# An antibody Fv against translation initiation factor 1A

The target is the S1-like domain of translation initiation factor 1A from Pyrococcus abyssi.

Target sequence: EVIRVPLPEGNQLFGVVEQALGAGWMDVRCEDGKIRRCRIPGKLRRRVWIRVGDLVIVQPWPVQSDKRGDIVYRYT

Starting design: VH: QVQLVQSGAEVKKPGSSVKVSCKASGGFSSLDFSHWVRQAPGQGLEWIGRILLIIDATNYNQKFKGRATITADKSTSTAYMELSSLRSEDTAVYYCARNHLRDNPGFAYWGQGTLVTVSS VL: QIQLTQSPSSLSASVGDRVTITCSASSSIEDIYWYQQKPGKAPKAWIYYTSNLVSGVPSRFSGSGSGTDYTLTISSLQPEDFATYYCQQYYSSTWTFGGGTKVEIK

Co-folded model of the target and the binder:
Amino acid sequence: EVIRVPLPEGNQLFGVVEQALGAGWMDVRCEDGKIRRCRIPGKLRRRVWIRVGDLVIVQPWPVQSDKRGDIVYRYT
Amino acid sequence: QVQLVQSGAEVKKPGSSVKVSCKASGGFSSLDFSHWVRQAPGQGLEWIGRILLIIDATNYNQKFKGRATITADKSTSTAYMELSSLRSEDTAVYYCARNHLRDNPGFAYWGQGTLVTVSS
Amino acid sequence: QIQLTQSPSSLSASVGDRVTITCSASSSIEDIYWYQQKPGKAPKAWIYYTSNLVSGVPSRFSGSGSGTDYTLTISSLQPEDFATYYCQQYYSSTWTFGGGTKVEIK
């Protein structure tokens, strides 16, 4: 059986959460060396508790893609 | 200081496979990427793919997808790259390299290289 | 897929000369990395995030650029700078190297 764990697609990136900013935002250090201020979409926030040190997938925003993004998945 | 020590040179026939190993002296950090890069004689560097060790997630250069397989054994601190269906143009020095997800000043650590020669 | 084109492919210069090599991307990228490779040896990380020198790299080296055009400059070429220099970028889960610029000392 193939076990599917989400992986970055397209321009998505692995990242590690560096700081919780409150109000559903976190600073995430991404594998390209950039720190992005990332939103946690409400659906994801309802399912998981994301903490400093968590490995995540980041979707950079189309605007300010080097500075902003969405967290789209958290690894356990 | 991390040292990456690769397996020895290999001579292979067309159509066969080769598996190159890369042992890290300081072990694996869970957030390390292990990369593979090759260099044909007199040519430039070509990235083959990588593995993120914490989740065994792999990404490959499209040119090698279907032929290259990158794995790691955390218990022995060793990464592997296997290339199948070898052709003469696969003759190259194969390097392992490492970076870390949190601190990525480029590929900071490189193995010594493994020459793979593909000839009849 | 982004292609990196380095120019020139090789050059020959005297000790003390200012040397500039370029790396052009087929579409806009955020940052570039540079590596130095001497014959018979593995590459070494040299410059990261466009302009930051890796620890131990002499201050005569500098990097700059944005968008599609990036440069590595050696302000006063020294004999130990004989090497091939490669640019590299990351996009869409893929690392790509430029073709290299060989620097020879007259």

All structures and binding effects described here are computed, not measured.

## The loops around Glu31 and Phe14

The first mutant changes HC asparagine 104 to tyrosine. (HC and LC mark the binder's heavy and light chains, unprefixed residues are the target's, and each chain is numbered sequentially.) The asparagine hydrogen-bonds to the backbone of Glu31. The mutant is predicted to bind neither more strongly nor more weakly than the starting design, and is set aside. Tyrosine finds no lasting contact, but new backbone hydrogen bonds from HC Arg102 and HC Asp103 to Arg29 may compensate.

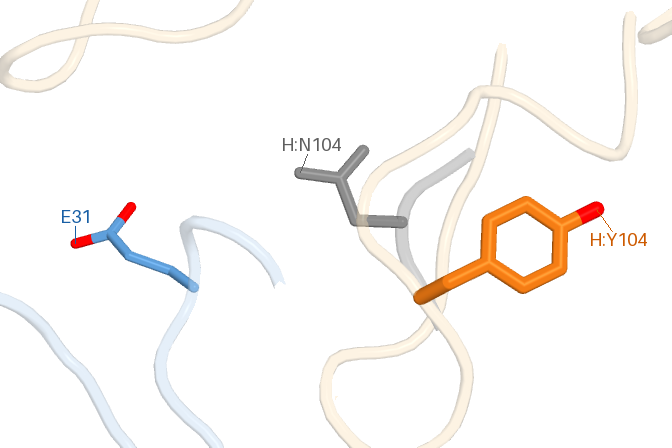
HC asparagine 104 (gray) to tyrosine (orange), with the target's Glu31 in blue. Throughout, dashed lines are the polar contacts of just the one model drawn; a bond that most other predictions lack is treated as absent in the text.

Next comes HC leucine 52 to methionine, where the leucine rests against Phe14 and Leu55. The modelled interaction loses strength, so leucine stays. Methionine reaches the same residues, but nearby HC Ile55 loses touch with Leu55. A branched side chain may hold this hydrophobic cluster together better than a flexible one.

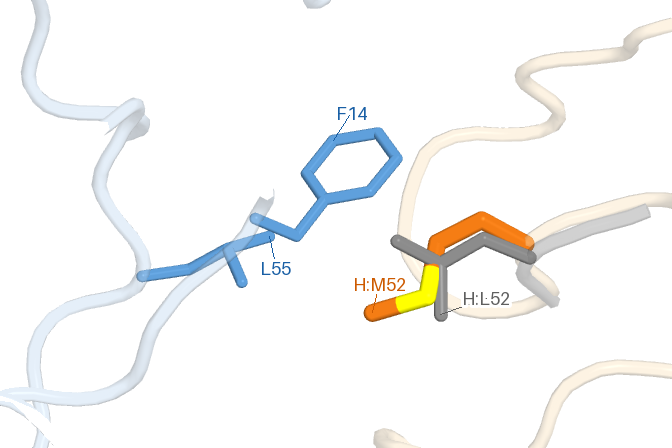
HC leucine 52 to methionine, with Phe14 and Leu55.

Changing LC tyrosine 33 to arginine replaces a ring that only grazes Asp32. Predicted binding is flat, and the change is dropped. Arginine hydrogen-bonds to the Asp32 backbone, while the heavy chain gives up contacts with Phe14, Val16 and Leu55. Polar gains and nonpolar losses may cancel.

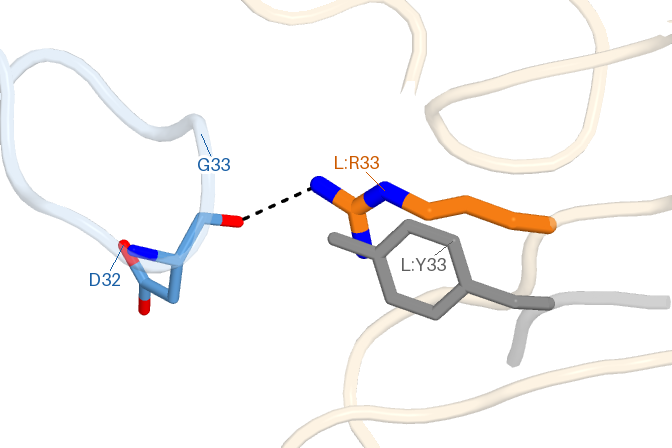
LC tyrosine 33 to arginine, with Asp32 and Gly33.

The change of HC asparagine 99 to arginine alters a residue with no steady partner on the target. One would expect this mutant to bind more tightly than the starting design, and it becomes the best design so far. Arginine hydrogen-bonds to the Glu31 backbone, HC Pro105 settles against Asp32 and Gly33, and LC Tyr49 bonds to the Gly33 backbone. The benefit could come from arginine's own bond or from these surrounding adjustments.

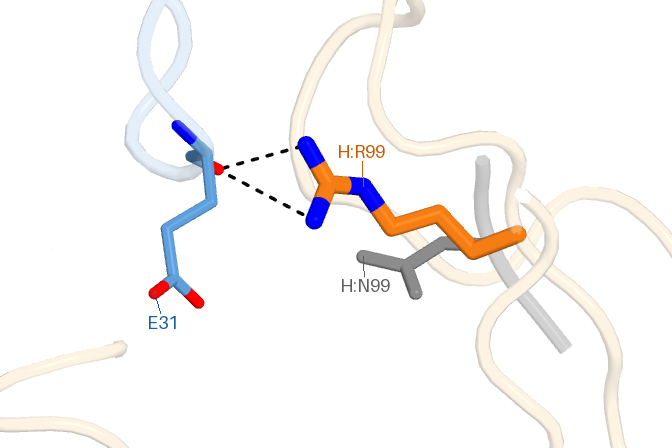
HC asparagine 99 to arginine, with Glu31.

## The light-chain side

LC tyrosine 90 to phenylalanine removes a hydroxyl that hydrogen-bonds to Glu31, from a ring lying against Glu31 and Asp32. The computed verdict is a slight gain, and the change is kept. The ring retains both neighbours and touches Leu13, while LC Asp31 forms a salt bridge with Lys34. Burying a polar group means stripping away its water, a cost the hydrogen bond may not have repaid.

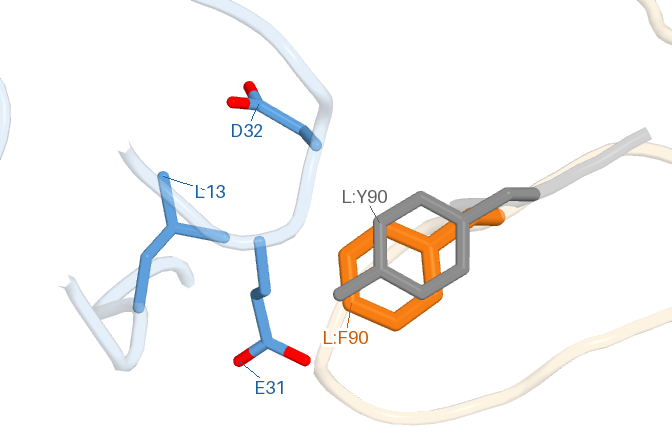
LC tyrosine 90 to phenylalanine, with Leu13, Glu31 and Asp32.

LC serine 92 to leucine replaces a residue that hydrogen-bonds to the Gly10 backbone. Built from the best design so far, this mutant is predicted to be neither stronger nor weaker, so serine remains. Leucine leans on Asn11, which perhaps offsets losing both that bond and the bridge from LC Asp31 to Lys34.

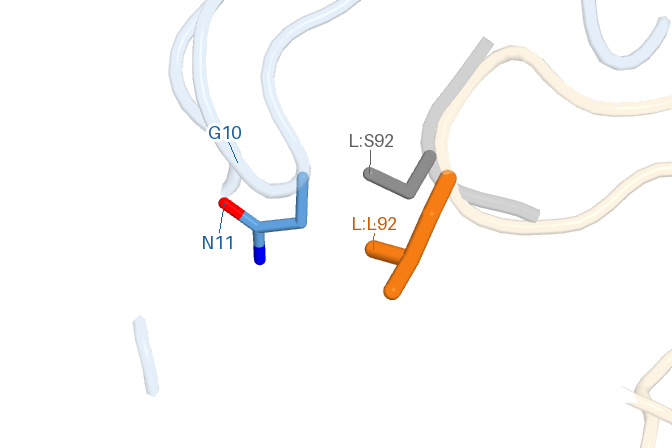
LC serine 92 to leucine, with Gly10 and Asn11.

Next is LC glutamate 30 to leucine. The glutamate forms a salt bridge with Lys34, and in the starting model it also lies near Asp66. The predicted interaction gains a little strength, and leucine is carried forward. It lies against both Lys34 and Asp66. An exposed salt bridge is often worth little, and removing a negative charge near Asp66 plausibly matters more.

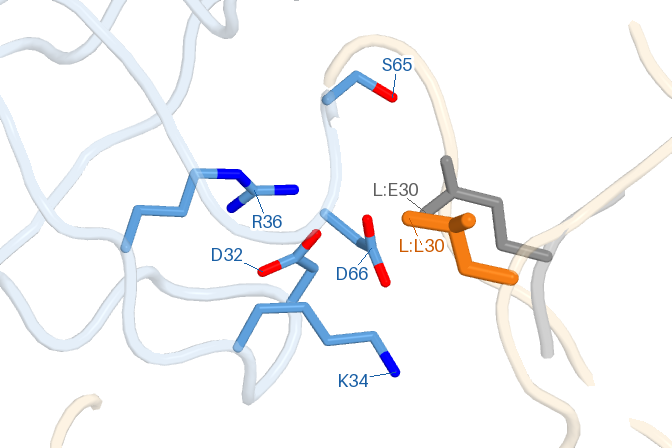
LC glutamate 30 to leucine, with Asp32, Lys34, Arg36, Ser65 and Asp66.

## The heavy-chain edges

HC alanine 57 to leucine enlarges a side chain that just brushes Leu7 and Phe14. Predicted binding is sharply down, so alanine stays. Leucine reaches Val5 and Leu7, but HC Ile55 comes off Phe14 and HC Phe33 off Glu31. The added bulk seems to win peripheral contacts at the expense of central ones.

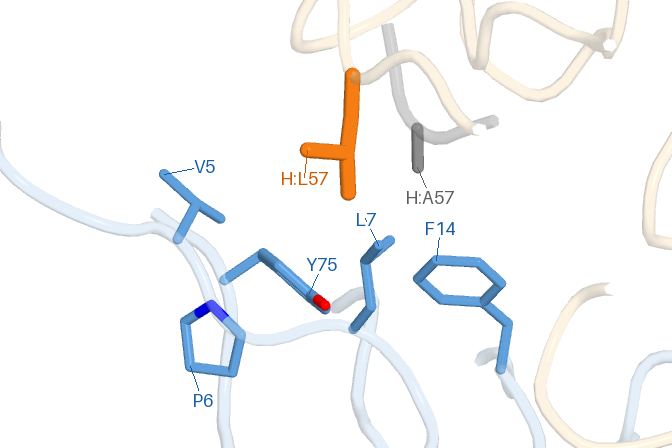
HC alanine 57 to leucine, with Val5, Pro6, Leu7, Phe14 and Tyr75.

HC arginine 102 to valine shortens a residue that lies along Val16 and Arg29 and forms a salt bridge with Glu18. One would expect slightly tighter binding, and this becomes the best design so far. Valine loses the bridge but still meets Val16 and Arg29. A compact nonpolar group probably supplies the useful contact without placing a positive charge beside Arg29.

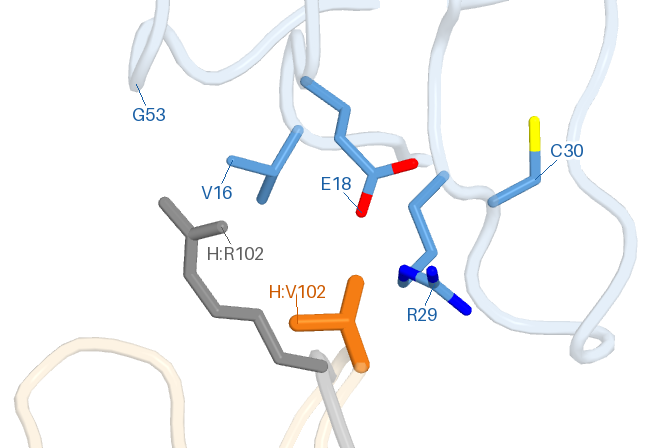
HC arginine 102 to valine, with Val16, Glu18, Arg29, Cys30 and Gly53.

## Where both chains meet Glu31

LC phenylalanine 90 to histidine puts a smaller, polar ring in place of the one against Glu31 and Asp32. The computed verdict is a large loss, and phenylalanine is retained. Histidine keeps both contacts and adds a hydrogen bond to Glu31, so the contacts alone do not explain the drop. The cost of burying polar atoms is a possible cause.

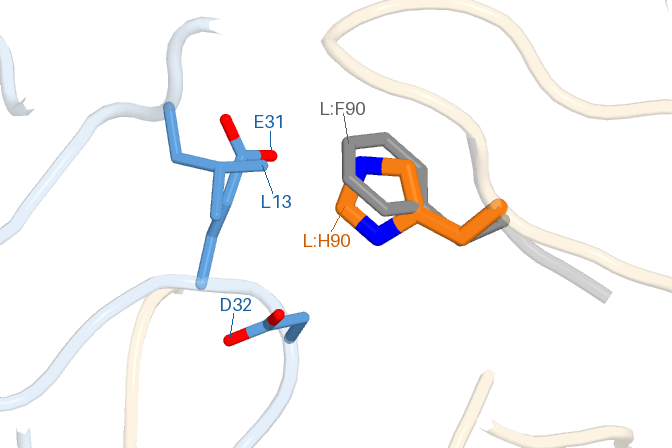
LC phenylalanine 90 to histidine, with Leu13, Glu31 and Asp32.

HC phenylalanine 33 to tryptophan widens a ring that sits against Phe14. The mutant is predicted to be a weaker binder than the best design so far and is discarded. Tryptophan still touches Phe14 and gains no new partner. The contacts offer no explanation, though the larger ring may fit less comfortably.

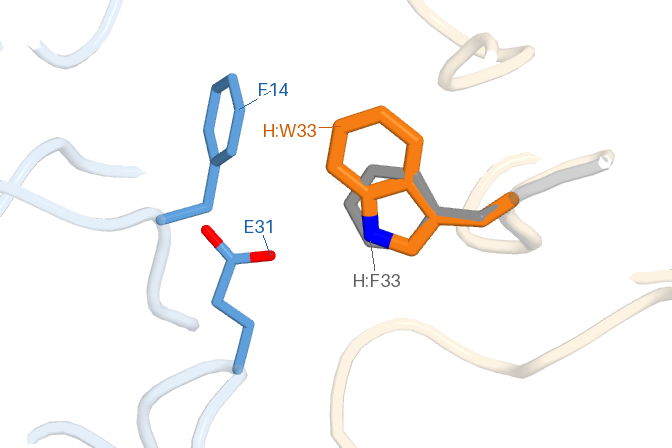
HC phenylalanine 33 to tryptophan, with Phe14 and Glu31.

HC arginine 99 to glycine removes the side chain that bonds to the Glu31 backbone. The modelled interaction keeps its strength, and with no gain, arginine stays. Glycine makes no lasting contact, while LC Phe90 picks up Leu13. Arginine's bond thus looks dispensable here, and its earlier benefit may have owed more to the removal of asparagine.

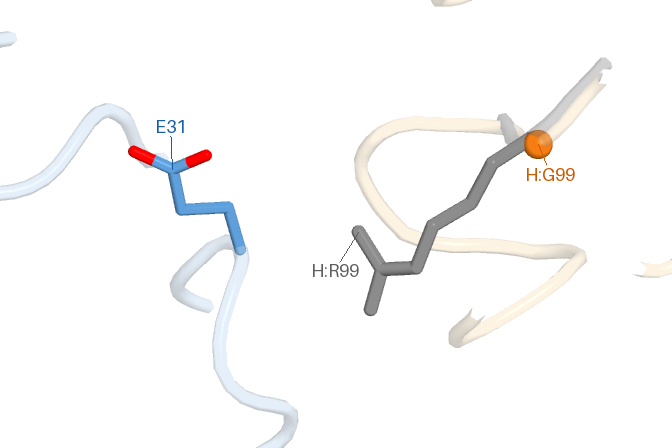
HC arginine 99 to glycine, with Glu31.

LC phenylalanine 90 to tyrosine returns the hydroxyl to the ring beside Glu31 and Asp32. Predicted binding is far down, and the change is rejected. Tyrosine keeps those contacts, touches Leu13 and again hydrogen-bonds to Glu31. The direction fits a preference for a nonpolar ring, but the loss is much larger than the earlier gain from the opposite change. The contacts do not explain that difference, though the intervening changes may contribute.

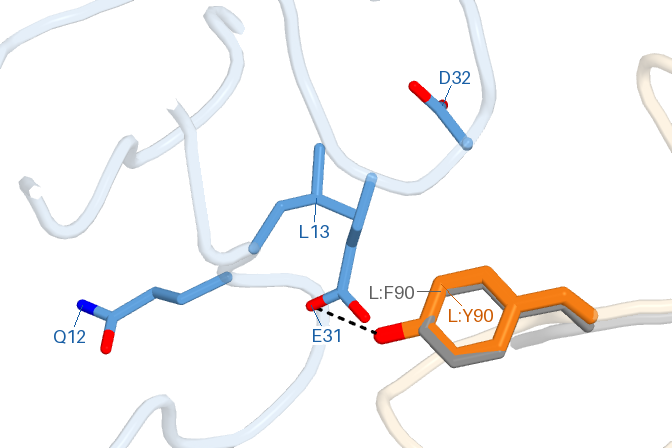
LC phenylalanine 90 to tyrosine, with Gln12, Leu13, Glu31 and Asp32.

HC arginine 50 to leucine replaces a salt-bridge partner of Glu31. One would expect this mutant to bind more weakly, so arginine remains. Leucine has no stable contact, and the binder shifts, drawing HC Leu52 and HC Ile55 off Phe14. Although HC Arg99 now pairs with Glu31, the original bridge seems to position the binder in a way its substitute cannot.

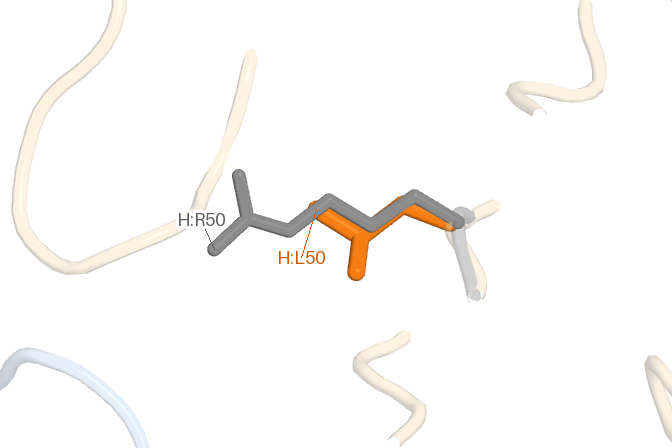
HC arginine 50 to leucine, with the old binder laid onto the new pose and no target residue near enough to draw.

## Along the stretch from Glu31 to Lys34

LC leucine 30 to serine trims the side chain touching Lys34 and Asp66. The computed verdict is neutral, and leucine stays. Serine only skims those residues, which suggests that the absence of glutamate's charge matters more here than leucine's contacts.

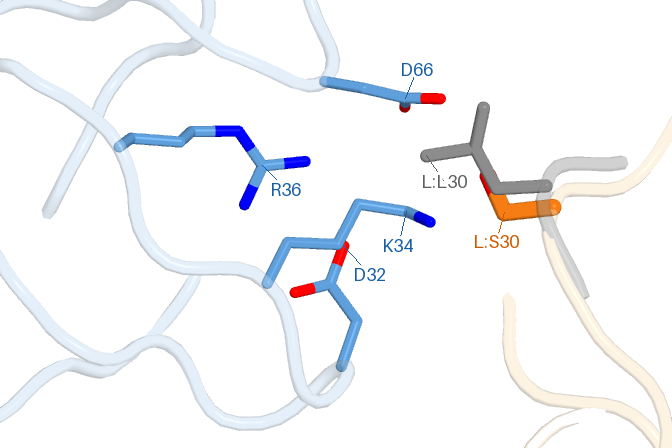
LC leucine 30 to serine, with Asp32, Lys34, Arg36 and Asp66.

HC phenylalanine 33 to tyrosine adds a hydroxyl to the ring against Phe14. This mutant is predicted to be the weaker binder and is not kept. Tyrosine trades the Phe14 contact for a hydrogen bond to Glu31, and HC Arg50 loses its salt bridge. The hydroxyl probably competes with a more valuable partner for Glu31.

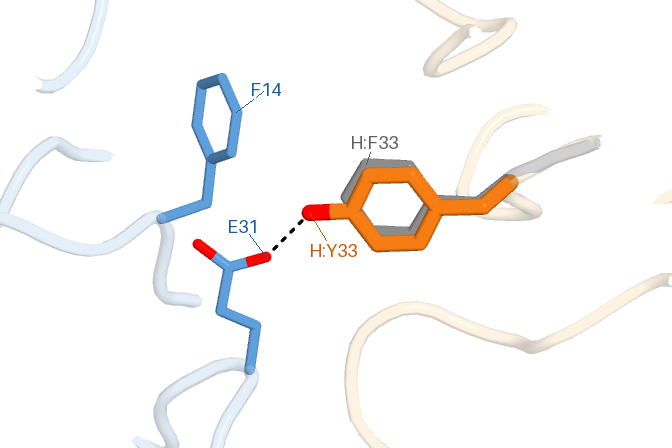
HC phenylalanine 33 to tyrosine, with Phe14 and Glu31.

LC tyrosine 33 to arginine is now made in the best design so far, where the tyrosine still only grazes Asp32. The predicted interaction holds its strength, and tyrosine is retained. Arginine again bonds to the Asp32 backbone, perhaps earning just enough to pay for ordering a long, flexible side chain.

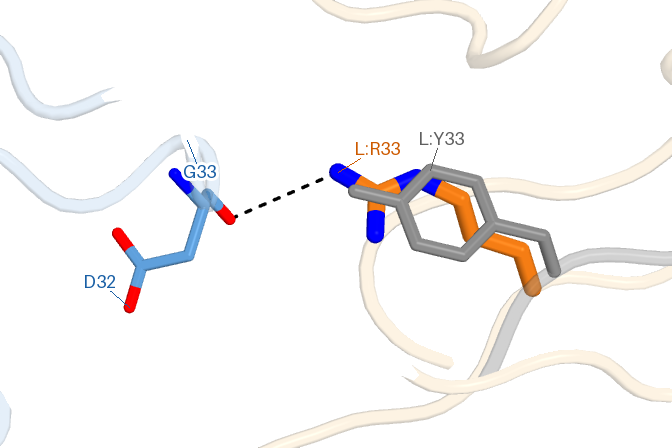
LC tyrosine 33 to arginine, shown with Asp32 and Gly33.

LC phenylalanine 90 to lysine swaps the ring against Glu31 and Asp32 for a positive charge. Computed binding falls steeply, so phenylalanine stays. Lysine forms a salt bridge with Glu31 and a hydrogen bond to the Gln12 backbone. HC Arg99 also pairs with Glu31, while HC Arg50 loses its bridge and HC Ile55 leaves Phe14. Burying a charge and displacing HC Arg50 probably outweigh the new attractions.

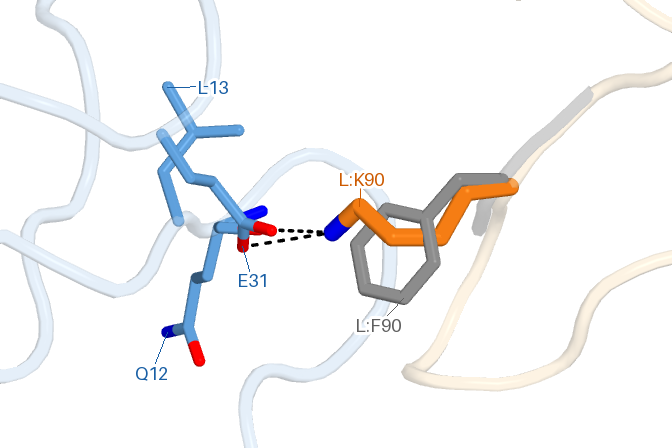
LC phenylalanine 90 to lysine, with Gln12, Leu13 and Glu31, and the old binder laid onto the new pose.

## The interface as a whole

The best design overall combines HC asparagine 99 to arginine, HC arginine 102 to valine, LC glutamate 30 to leucine and LC tyrosine 90 to phenylalanine. It is predicted to bind far better than the starting design, and its interface is modelled with confidence.

Final design: VH: QVQLVQSGAEVKKPGSSVKVSCKASGGFSSLDFSHWVRQAPGQGLEWIGRILLIIDATNYNQKFKGRATITADKSTSTAYMELSSLRSEDTAVYYCARRHLVDNPGFAYWGQGTLVTVSS VL: QIQLTQSPSSLSASVGDRVTITCSASSSILDIYWYQQKPGKAPKAWIYYTSNLVSGVPSRFSGSGSGTDYTLTISSLQPEDFATYYCQQFYSSTWTFGGGTKVEIK

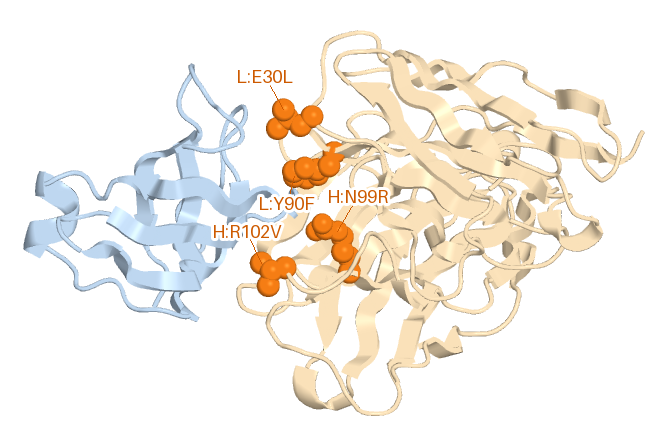
The final complex, with the target pale blue, the binder pale orange and the changed side chains as orange spheres.

The predictions favor a binder centred on Phe14 and Glu31. Around Phe14 they favor closely fitted hydrophobic side chains: HC Phe33, HC Leu52 and the unvaried HC Ile55, with a small residue at HC 57. At Glu31 they favor a salt bridge from HC Arg50 beside the nonpolar ring of LC Phe90. At the edges they lean toward uncharged residues, valine at HC 102 and leucine or serine at LC 30, while HC 99 accepts arginine or glycine.

They disfavor extra bulk at HC 33 or HC 57, methionine at HC 52, polar or charged groups at LC 90, and new partners for Glu31 that displace HC Arg50.